Editing an antibody against a DNA-entry nuclease

Our target is the DNA-entry nuclease of Paenibacillus dendritiformis: MEQPIEYDSTGMMKYHPDYHPKRGEAYTDEELCYLAKFYKFDGKESISLALDRPGSSVQKRYIQLAKSGLLEHYRKLDFYI

Our starting antibody Fv, numbered sequentially along each chain: VH: EVQLVESGGGLVQPGGSLRLSCAASEFLSDKNFMSWVRQAPGKGLEWVSVIKHDGDTRYADSVKGRFTISRDSSKNTLYLQMNSLRAEDTAVYYCARYESLGYFDYWGQGTLVTVSS VL: DIQMTQPPSPLFASVGDRVTITCRASQSVGSFLAWYQQKPGKAPKLLIYKASTLQSGVPSRFSGSGSETEFTLTISSLQPDDFATYYCQQGRSRTLTFGQGTKVEIK

Backbone model:
């Protein structure tokens, strides 16, 4: 790991290529399912590490799903417990 | 460190019932996923059931309709009610904590259930 | 259900050997793959999660690699404590499944 880990003022890890290799890639239905099922309980840092995406990205996507009324749709998909 | 201790195993005839308990050494108030995993003598591991932090449950097809997972947070205890037992249910039953990243990080030492006529 | 396939038991090895155990999934599990070690009469012990992340307290001679359908557990230099049965397990589907196990035995 060549790049130091940096944190913002809230203590959240900033973008780091070794921890967020999927930054900028479109979300798949599987990833949206994971996000919809677990974000509220696991929190953005855990979801960030689970999906290999920045915490700010997973947070924004979760809020988008909630505002669009899509959480229930993704929670019903046949992925994850 | 979480420690899990199962109890309630024993010998039971086919068609009988048995209730397993799993006591946790630490309070599980953060609504962890808790699971039962079994292992028939000389065989591999088989997932049985999970109860999620919101109380929702999942079961393996082999036990669906016969087994019920539940939890009593006031007693910090997980249960598995096993009804209509069959010889193929003979196994050591482990209680384990499941993490949403897809793994079991803490396991009890197991309790043996023998279903035999 | 996603079937997890491991090499047949036993896998014979000597202390000091590099040991590799493969695990193949019948369909993609992404990186939601864990490895466990189990010794006779004992509960399984988590070694690796998310395909390649070493669990706290597990010796660094253990490592995991792979993604999607093909995974490998590697023991870089087998120690006497490492003779055990190893299981892979997927966490990607609603039903969790384990491989049948691979027993590492002394040659």

Every structure and binding effect here is a computer prediction, not a measurement.

Trial 1. We begin with light S93N, in CDR-L3, where the serine only grazes the target's Tyr80 and Ile81. Carrying this edit, the binder forms a weaker predicted interaction than the starting design. No reliable pose emerges, so the contacts cannot tell us why.

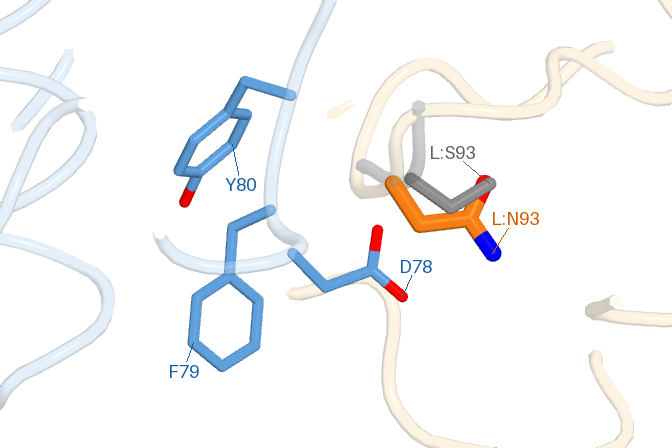
Light S93N near the target's Asp78, Phe79 and Tyr80, with the old side chain gray, the new one orange and target residues blue. Dashes in these pictures mark polar contacts in a single prediction; the text counts only contacts that most of the models share.

Trial 2. Now heavy R58N together with heavy Y98D. Arg58, in CDR-H2, lies near the target's similarly charged Lys37, and both it and Tyr98, in CDR-H3, rest against the target's Ile81. The predicted verdict: far worse, with no dependable pose. A charged aspartate may suit that greasy neighbour poorly, but we cannot separate the edits.

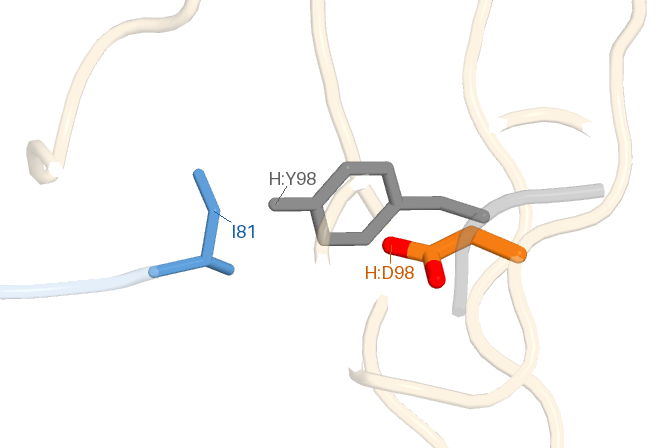
Heavy Y98D, overlaid on the earlier design's pose, beside the target's Ile81.

Trial 3. Heavy V50Y replaces a CDR-H2 valine that also sits against the target's Ile81. This variant is expected to bind less tightly than the starting design. Its pose is uncertain; plausibly a ring is too large for this spot.

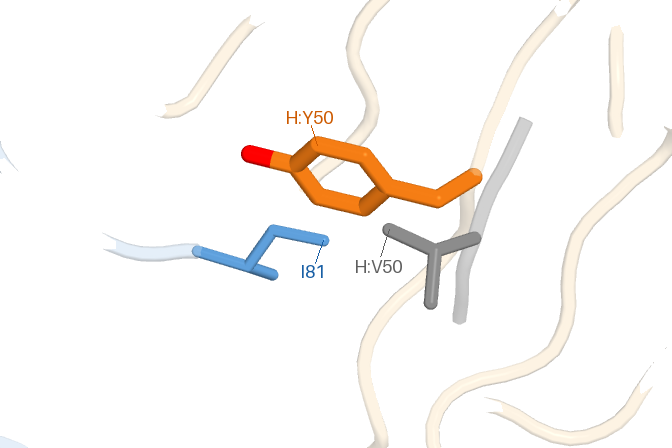
Heavy V50Y beside the target's Ile81.

Trial 4. Next is light R94K, in CDR-L3. The arginine lies against the target's Asp78 in a salt bridge, hydrogen-bonds to its Lys76 backbone and sits near its Lys37. The modelled interface is about as good as before. Lysine keeps the bridge and drops the hydrogen bond, which seems dispensable. Elsewhere, heavy Trp47 reaches the target's Ile81, while light Lys50 stops packing against the target's Ala50.

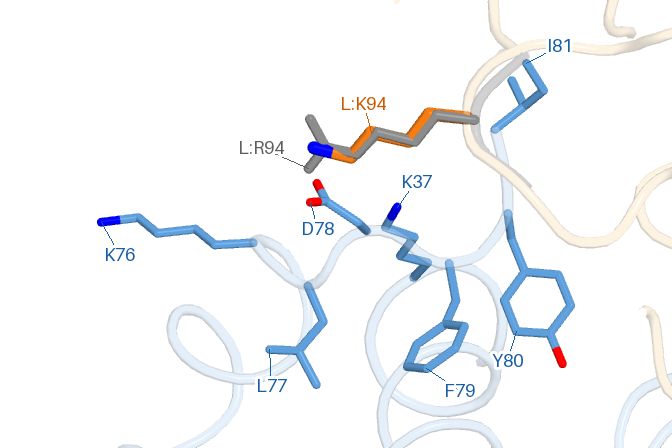
Light R94K with the target's Lys37 and its stretch from Lys76 to Ile81.

Trial 5. Heavy R58I changes the arginine lying against the target's Ile81 and near its Lys37. The variant is predicted to bind about as strongly. Isoleucine keeps the packing and removes the like-charge pairing, so that repulsion apparently costs little.

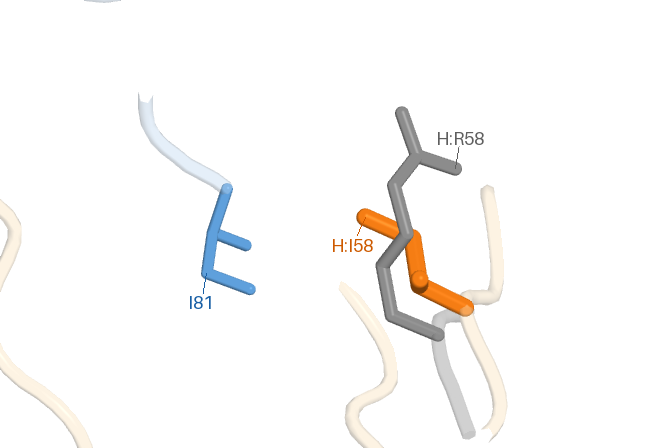
Heavy R58I beside the target's Ile81.

Trial 6. Here heavy E99Q comes with light R92Y. Glu99, in CDR-H3, has no lasting target contact. Arg92, in CDR-L3, lies against the target's Glu30 and Tyr80, with a salt bridge to the first and a backbone-to-backbone hydrogen bond to the second. Predicted affinity improves, and we carry both edits forward. Tyr92 gives up the bridge, keeps the other contacts and adds the target's Phe79; Gln99 makes no steady contact. Aromatic packing is a tempting explanation, but the lost charge at heavy 99 could matter too.

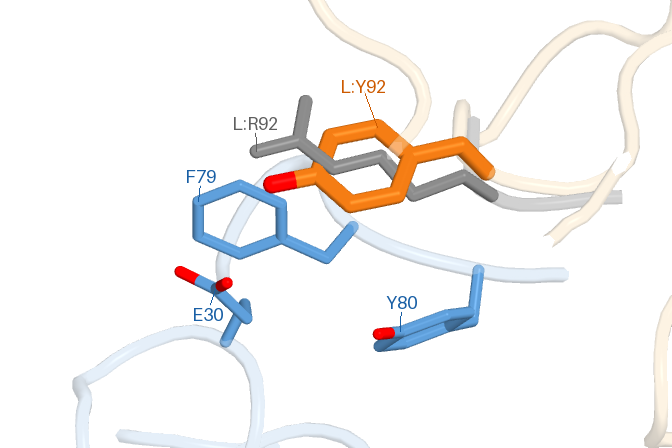
Light R92Y with the target's Glu30, Phe79 and Tyr80.

Trial 7. Light R94M replaces the arginine that bridges to the target's Asp78, near its Lys37, and now hydrogen-bonds to the backbone of its Arg75 and Lys76. With this edit, the predicted interaction roughly matches that of the best design so far. Methionine keeps only the packing against Asp78, while light Tyr92 gains a hydrogen bond to the target's Glu30. The salt bridge looks optional.

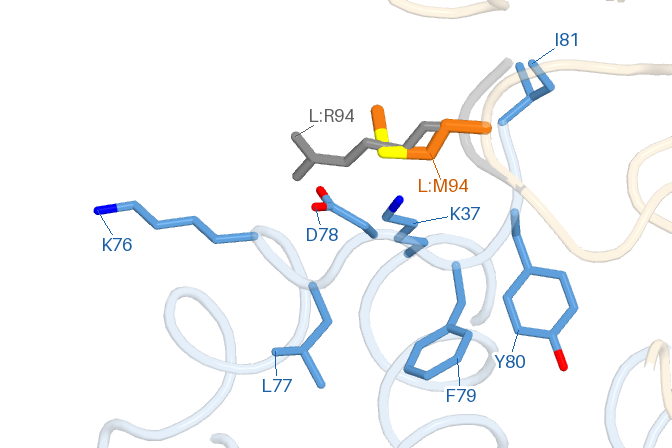
Light R94M with the target's Lys37 and its stretch from Lys76 to Ile81.

Trial 8. Light Q94 is next, through the edit R94Q, replacing the same arginine beside the target's Asp78. The prediction: no real difference. Glutamine leans on Asp78 and hydrogen-bonds to the target's Tyr80 backbone. Perhaps a long, flexible side chain is enough here, charged or not.

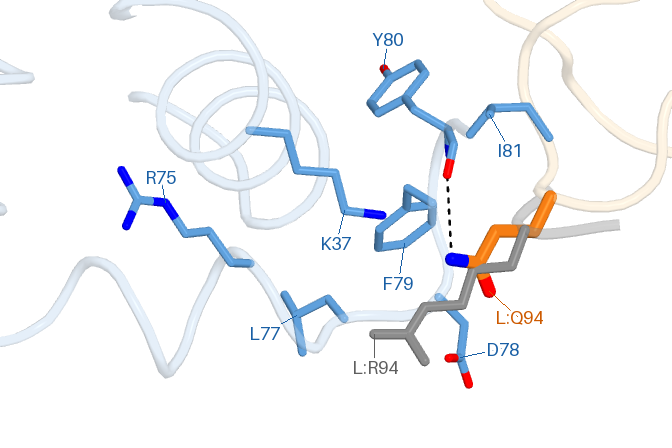
Light R94Q with the target's Lys37, Arg75 and its stretch from Leu77 to Ile81.

Trial 9. Light F32S removes a CDR-L1 ring that rests against the target's Tyr34 and Tyr80. The variant is expected to bind about as tightly as the best design so far. Serine hardly reaches Tyr80, and light Tyr92 stops packing there too. But heavy Ser100 and Leu101 now meet the target's Tyr34, and heavy Arg58 its Ile81, which may compensate.

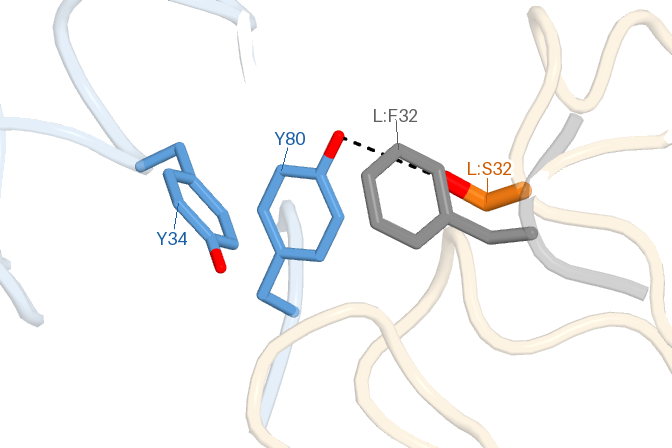
Light F32S with the target's Tyr34 and Tyr80.

Trial 10. Heavy L101M changes a CDR-H3 leucine lying against the target's Ala50. The modelled interface is better than that of the best design so far, so this edit stays. Methionine touches the same alanine, leaving the gain unexplained by contacts; its unbranched chain may simply fit more comfortably.

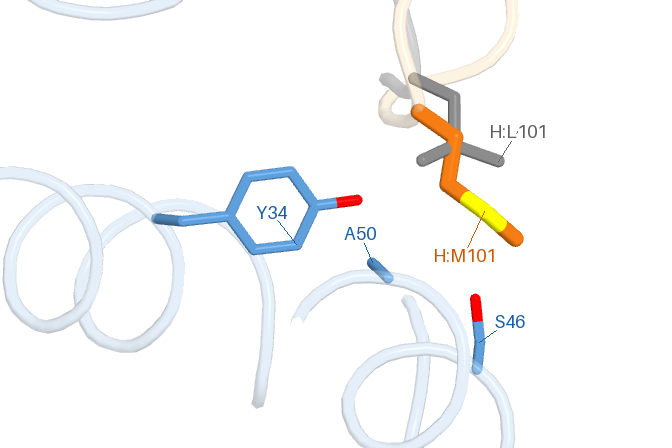
Heavy L101M with the target's Tyr34, Ser46 and Ala50.

Trial 11. Now heavy R58Q with light L96Y. Arg58 is near the target's Lys37, and Leu96, in CDR-L3, touches the target's Ile81. The pair is predicted to bind far less strongly, and no trustworthy pose results. Since heavy 58 accepted isoleucine earlier, we might suspect crowding by the tyrosine, though neither edit is isolated.

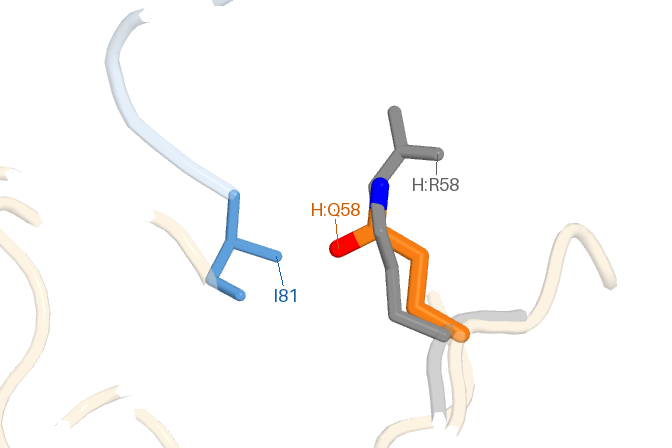
Heavy R58Q, overlaid on the earlier design's pose, with the target's Ile81.

Trial 12. Light F32H and light L96V change the ring against the target's Tyr34 and Tyr80, and the leucine against its Ile81. Predicted affinity falls. His32 touches and hydrogen-bonds to Tyr80 but leaves Tyr34, which heavy Met101 picks up; Val96 scarcely reaches Ile81. Light Lys50 and Tyr92 lose packing against the target's Ala50 and Tyr80, respectively, and heavy Arg58 leaves the target's Lys37. Looser packing from either edit could be responsible.

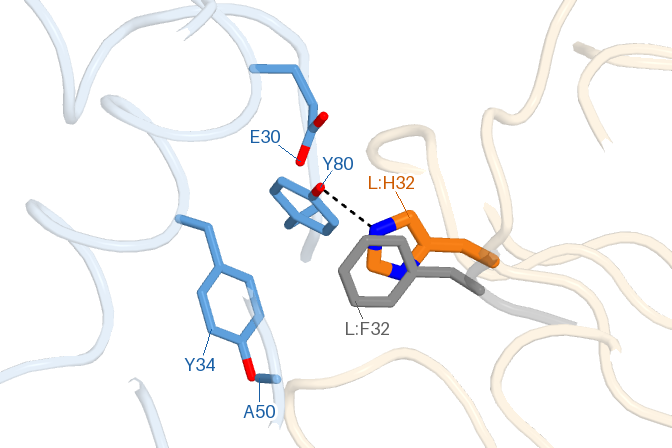
Light F32H with the target's Glu30, Tyr34, Ala50 and Tyr80.

Trial 13. Heavy S100N comes with light G91D. Ser100, in CDR-H3, nestles against the target's Phe38, hydrogen-bonds to its Asp42 and uses its own backbone to bond to the target's Tyr34. Gly91, in CDR-L3, just brushes the target's Tyr80. Carrying both edits, the binder forms a far weaker predicted interaction, without a settled pose. Either small residue may occupy a space too tight for its replacement.

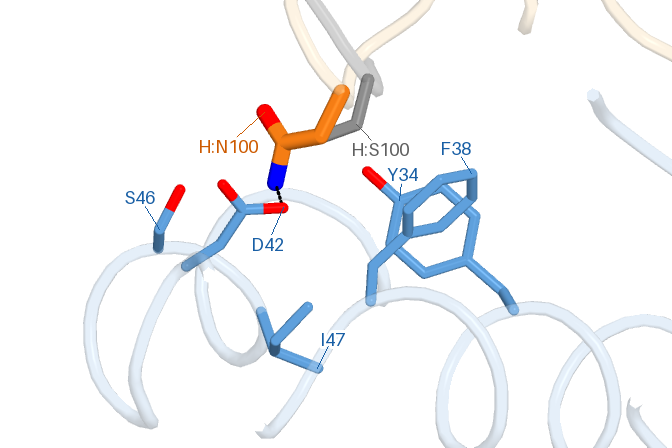
Heavy S100N with the target's Tyr34, Phe38, Asp42, Ser46 and Ile47.

Trial 14. Light K50I replaces a CDR-L2 lysine that forms a salt bridge with the target's Asp52, lies against its Ala50 and hydrogen-bonds to that alanine's backbone. The computed verdict: worse. Isoleucine holds no steady contact, probably because it lacks both the reach and the charged tip.

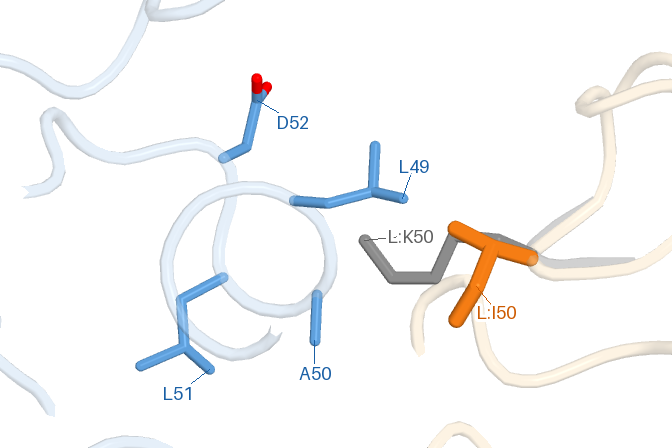
Light K50I with the target's Leu49, Ala50, Leu51 and Asp52.

Trial 15. Heavy S100L and light L96F replace the serine engaging the target's Tyr34, Phe38 and Asp42, and the leucine against its Ile81. This variant is expected to bind far less tightly than the best design so far. No convincing pose emerges. Both edits add bulk, and leucine cannot hydrogen-bond to Asp42, so either could be the cause.

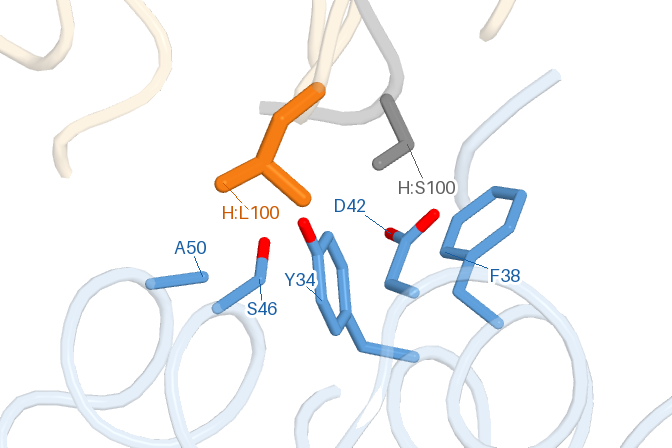
Heavy S100L, overlaid on the earlier design's pose, with the target's Tyr34, Phe38, Asp42, Ser46 and Ala50.

Trial 16. Heavy V50F returns us to the valine against the target's Ile81. The modelled interface is far worse than that of the best design so far. Phenylalanine still touches Ile81, and heavy Arg58 moves away from the target's Lys37, neither of which explains the drop. Together with the tyrosine result, it suggests too little room for a ring.

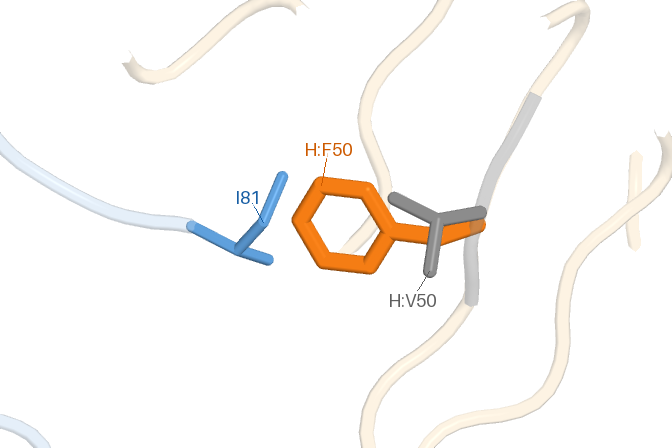
Heavy V50F beside the target's Ile81.

Trial 17. Light F32H now comes alone, replacing the ring against the target's Tyr34 and Tyr80. The variant is predicted to bind less strongly. Histidine touches and hydrogen-bonds to Tyr80 but loses Tyr34, and light Lys50 again stops packing against the target's Ala50. Since serine was tolerated, losing phenylalanine cannot be the whole story; a polar ring may unsettle its neighbours.

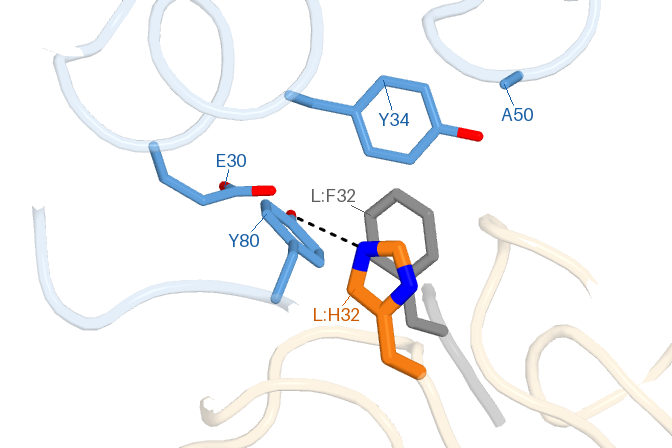
Light F32H with the target's Glu30, Tyr34, Ala50 and Tyr80.

Trial 18. Heavy Y98I changes the CDR-H3 tyrosine resting against the target's Ile81. Predicted affinity improves, and we keep the edit. The contact partner is unchanged, so we can only infer that a compact, nonpolar side chain fits Ile81 more snugly.

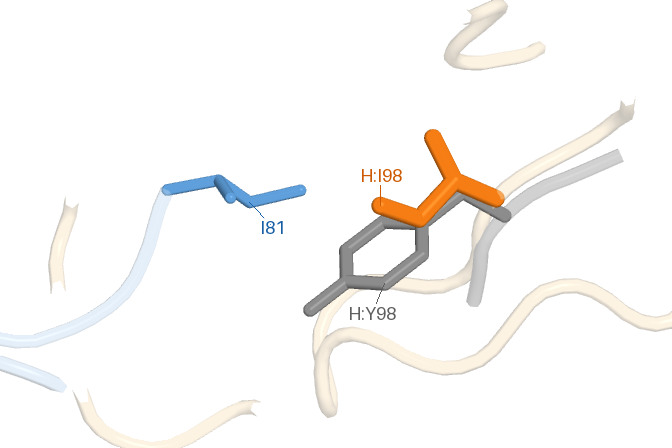
Heavy Y98I beside the target's Ile81.

That gives us the overall best, carrying heavy Y98I, E99Q and L101M and light R92Y. It is predicted to bind far better than the start, with moderate confidence in the modelled interface.

Its sequence: VH: EVQLVESGGGLVQPGGSLRLSCAASEFLSDKNFMSWVRQAPGKGLEWVSVIKHDGDTRYADSVKGRFTISRDSSKNTLYLQMNSLRAEDTAVYYCARIQSMGYFDYWGQGTLVTVSS VL: DIQMTQPPSPLFASVGDRVTITCRASQSVGSFLAWYQQKPGKAPKLLIYKASTLQSGVPSRFSGSGSETEFTLTISSLQPDDFATYYCQQGYSRTLTFGQGTKVEIK

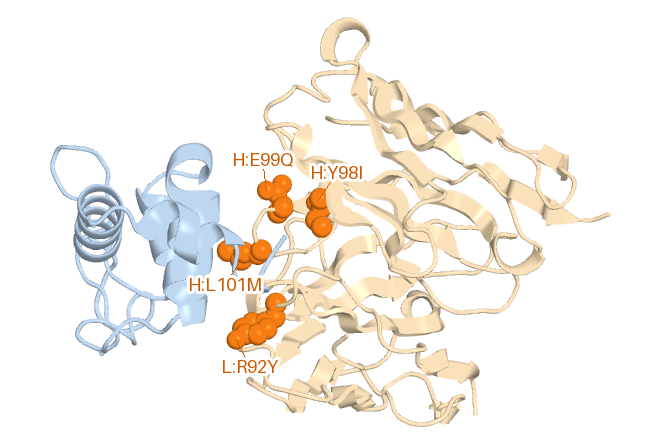
The final complex, with the target pale blue, the binder pale orange and side chains that differ from the start as orange spheres.

So what does this target want? The predictions favor a close, largely nonpolar fit around its terminal Ile81, with isoleucine at heavy 98, leucine at light 96 and a small valine at heavy 50. Heavy Phe33 and Lys52 also meet Ile81, and heavy His53 meets the target's Phe41, though these three go untested.

Along the target's helices, the predictions favor methionine at heavy 101, against Tyr34 and Ala50, and lysine at light 50, reaching the neighbouring Asp52. The best design also keeps a small hydrogen-bonding serine at heavy 100 for the target's Asp42, and has tyrosine at light 92 against the target's Glu30, Phe79 and Tyr80; both positions are tested only in pairs. Light 94 and heavy 58 can do without their charge, and light 32 accepts phenylalanine or serine.

The predictions argue against rings at heavy 50, histidine at light 32, asparagine at light 93 and isoleucine at light 50. More tentatively, since those edits come in pairs, they discourage aspartate at heavy 98 and extra bulk at heavy 100, light 91 and light 96.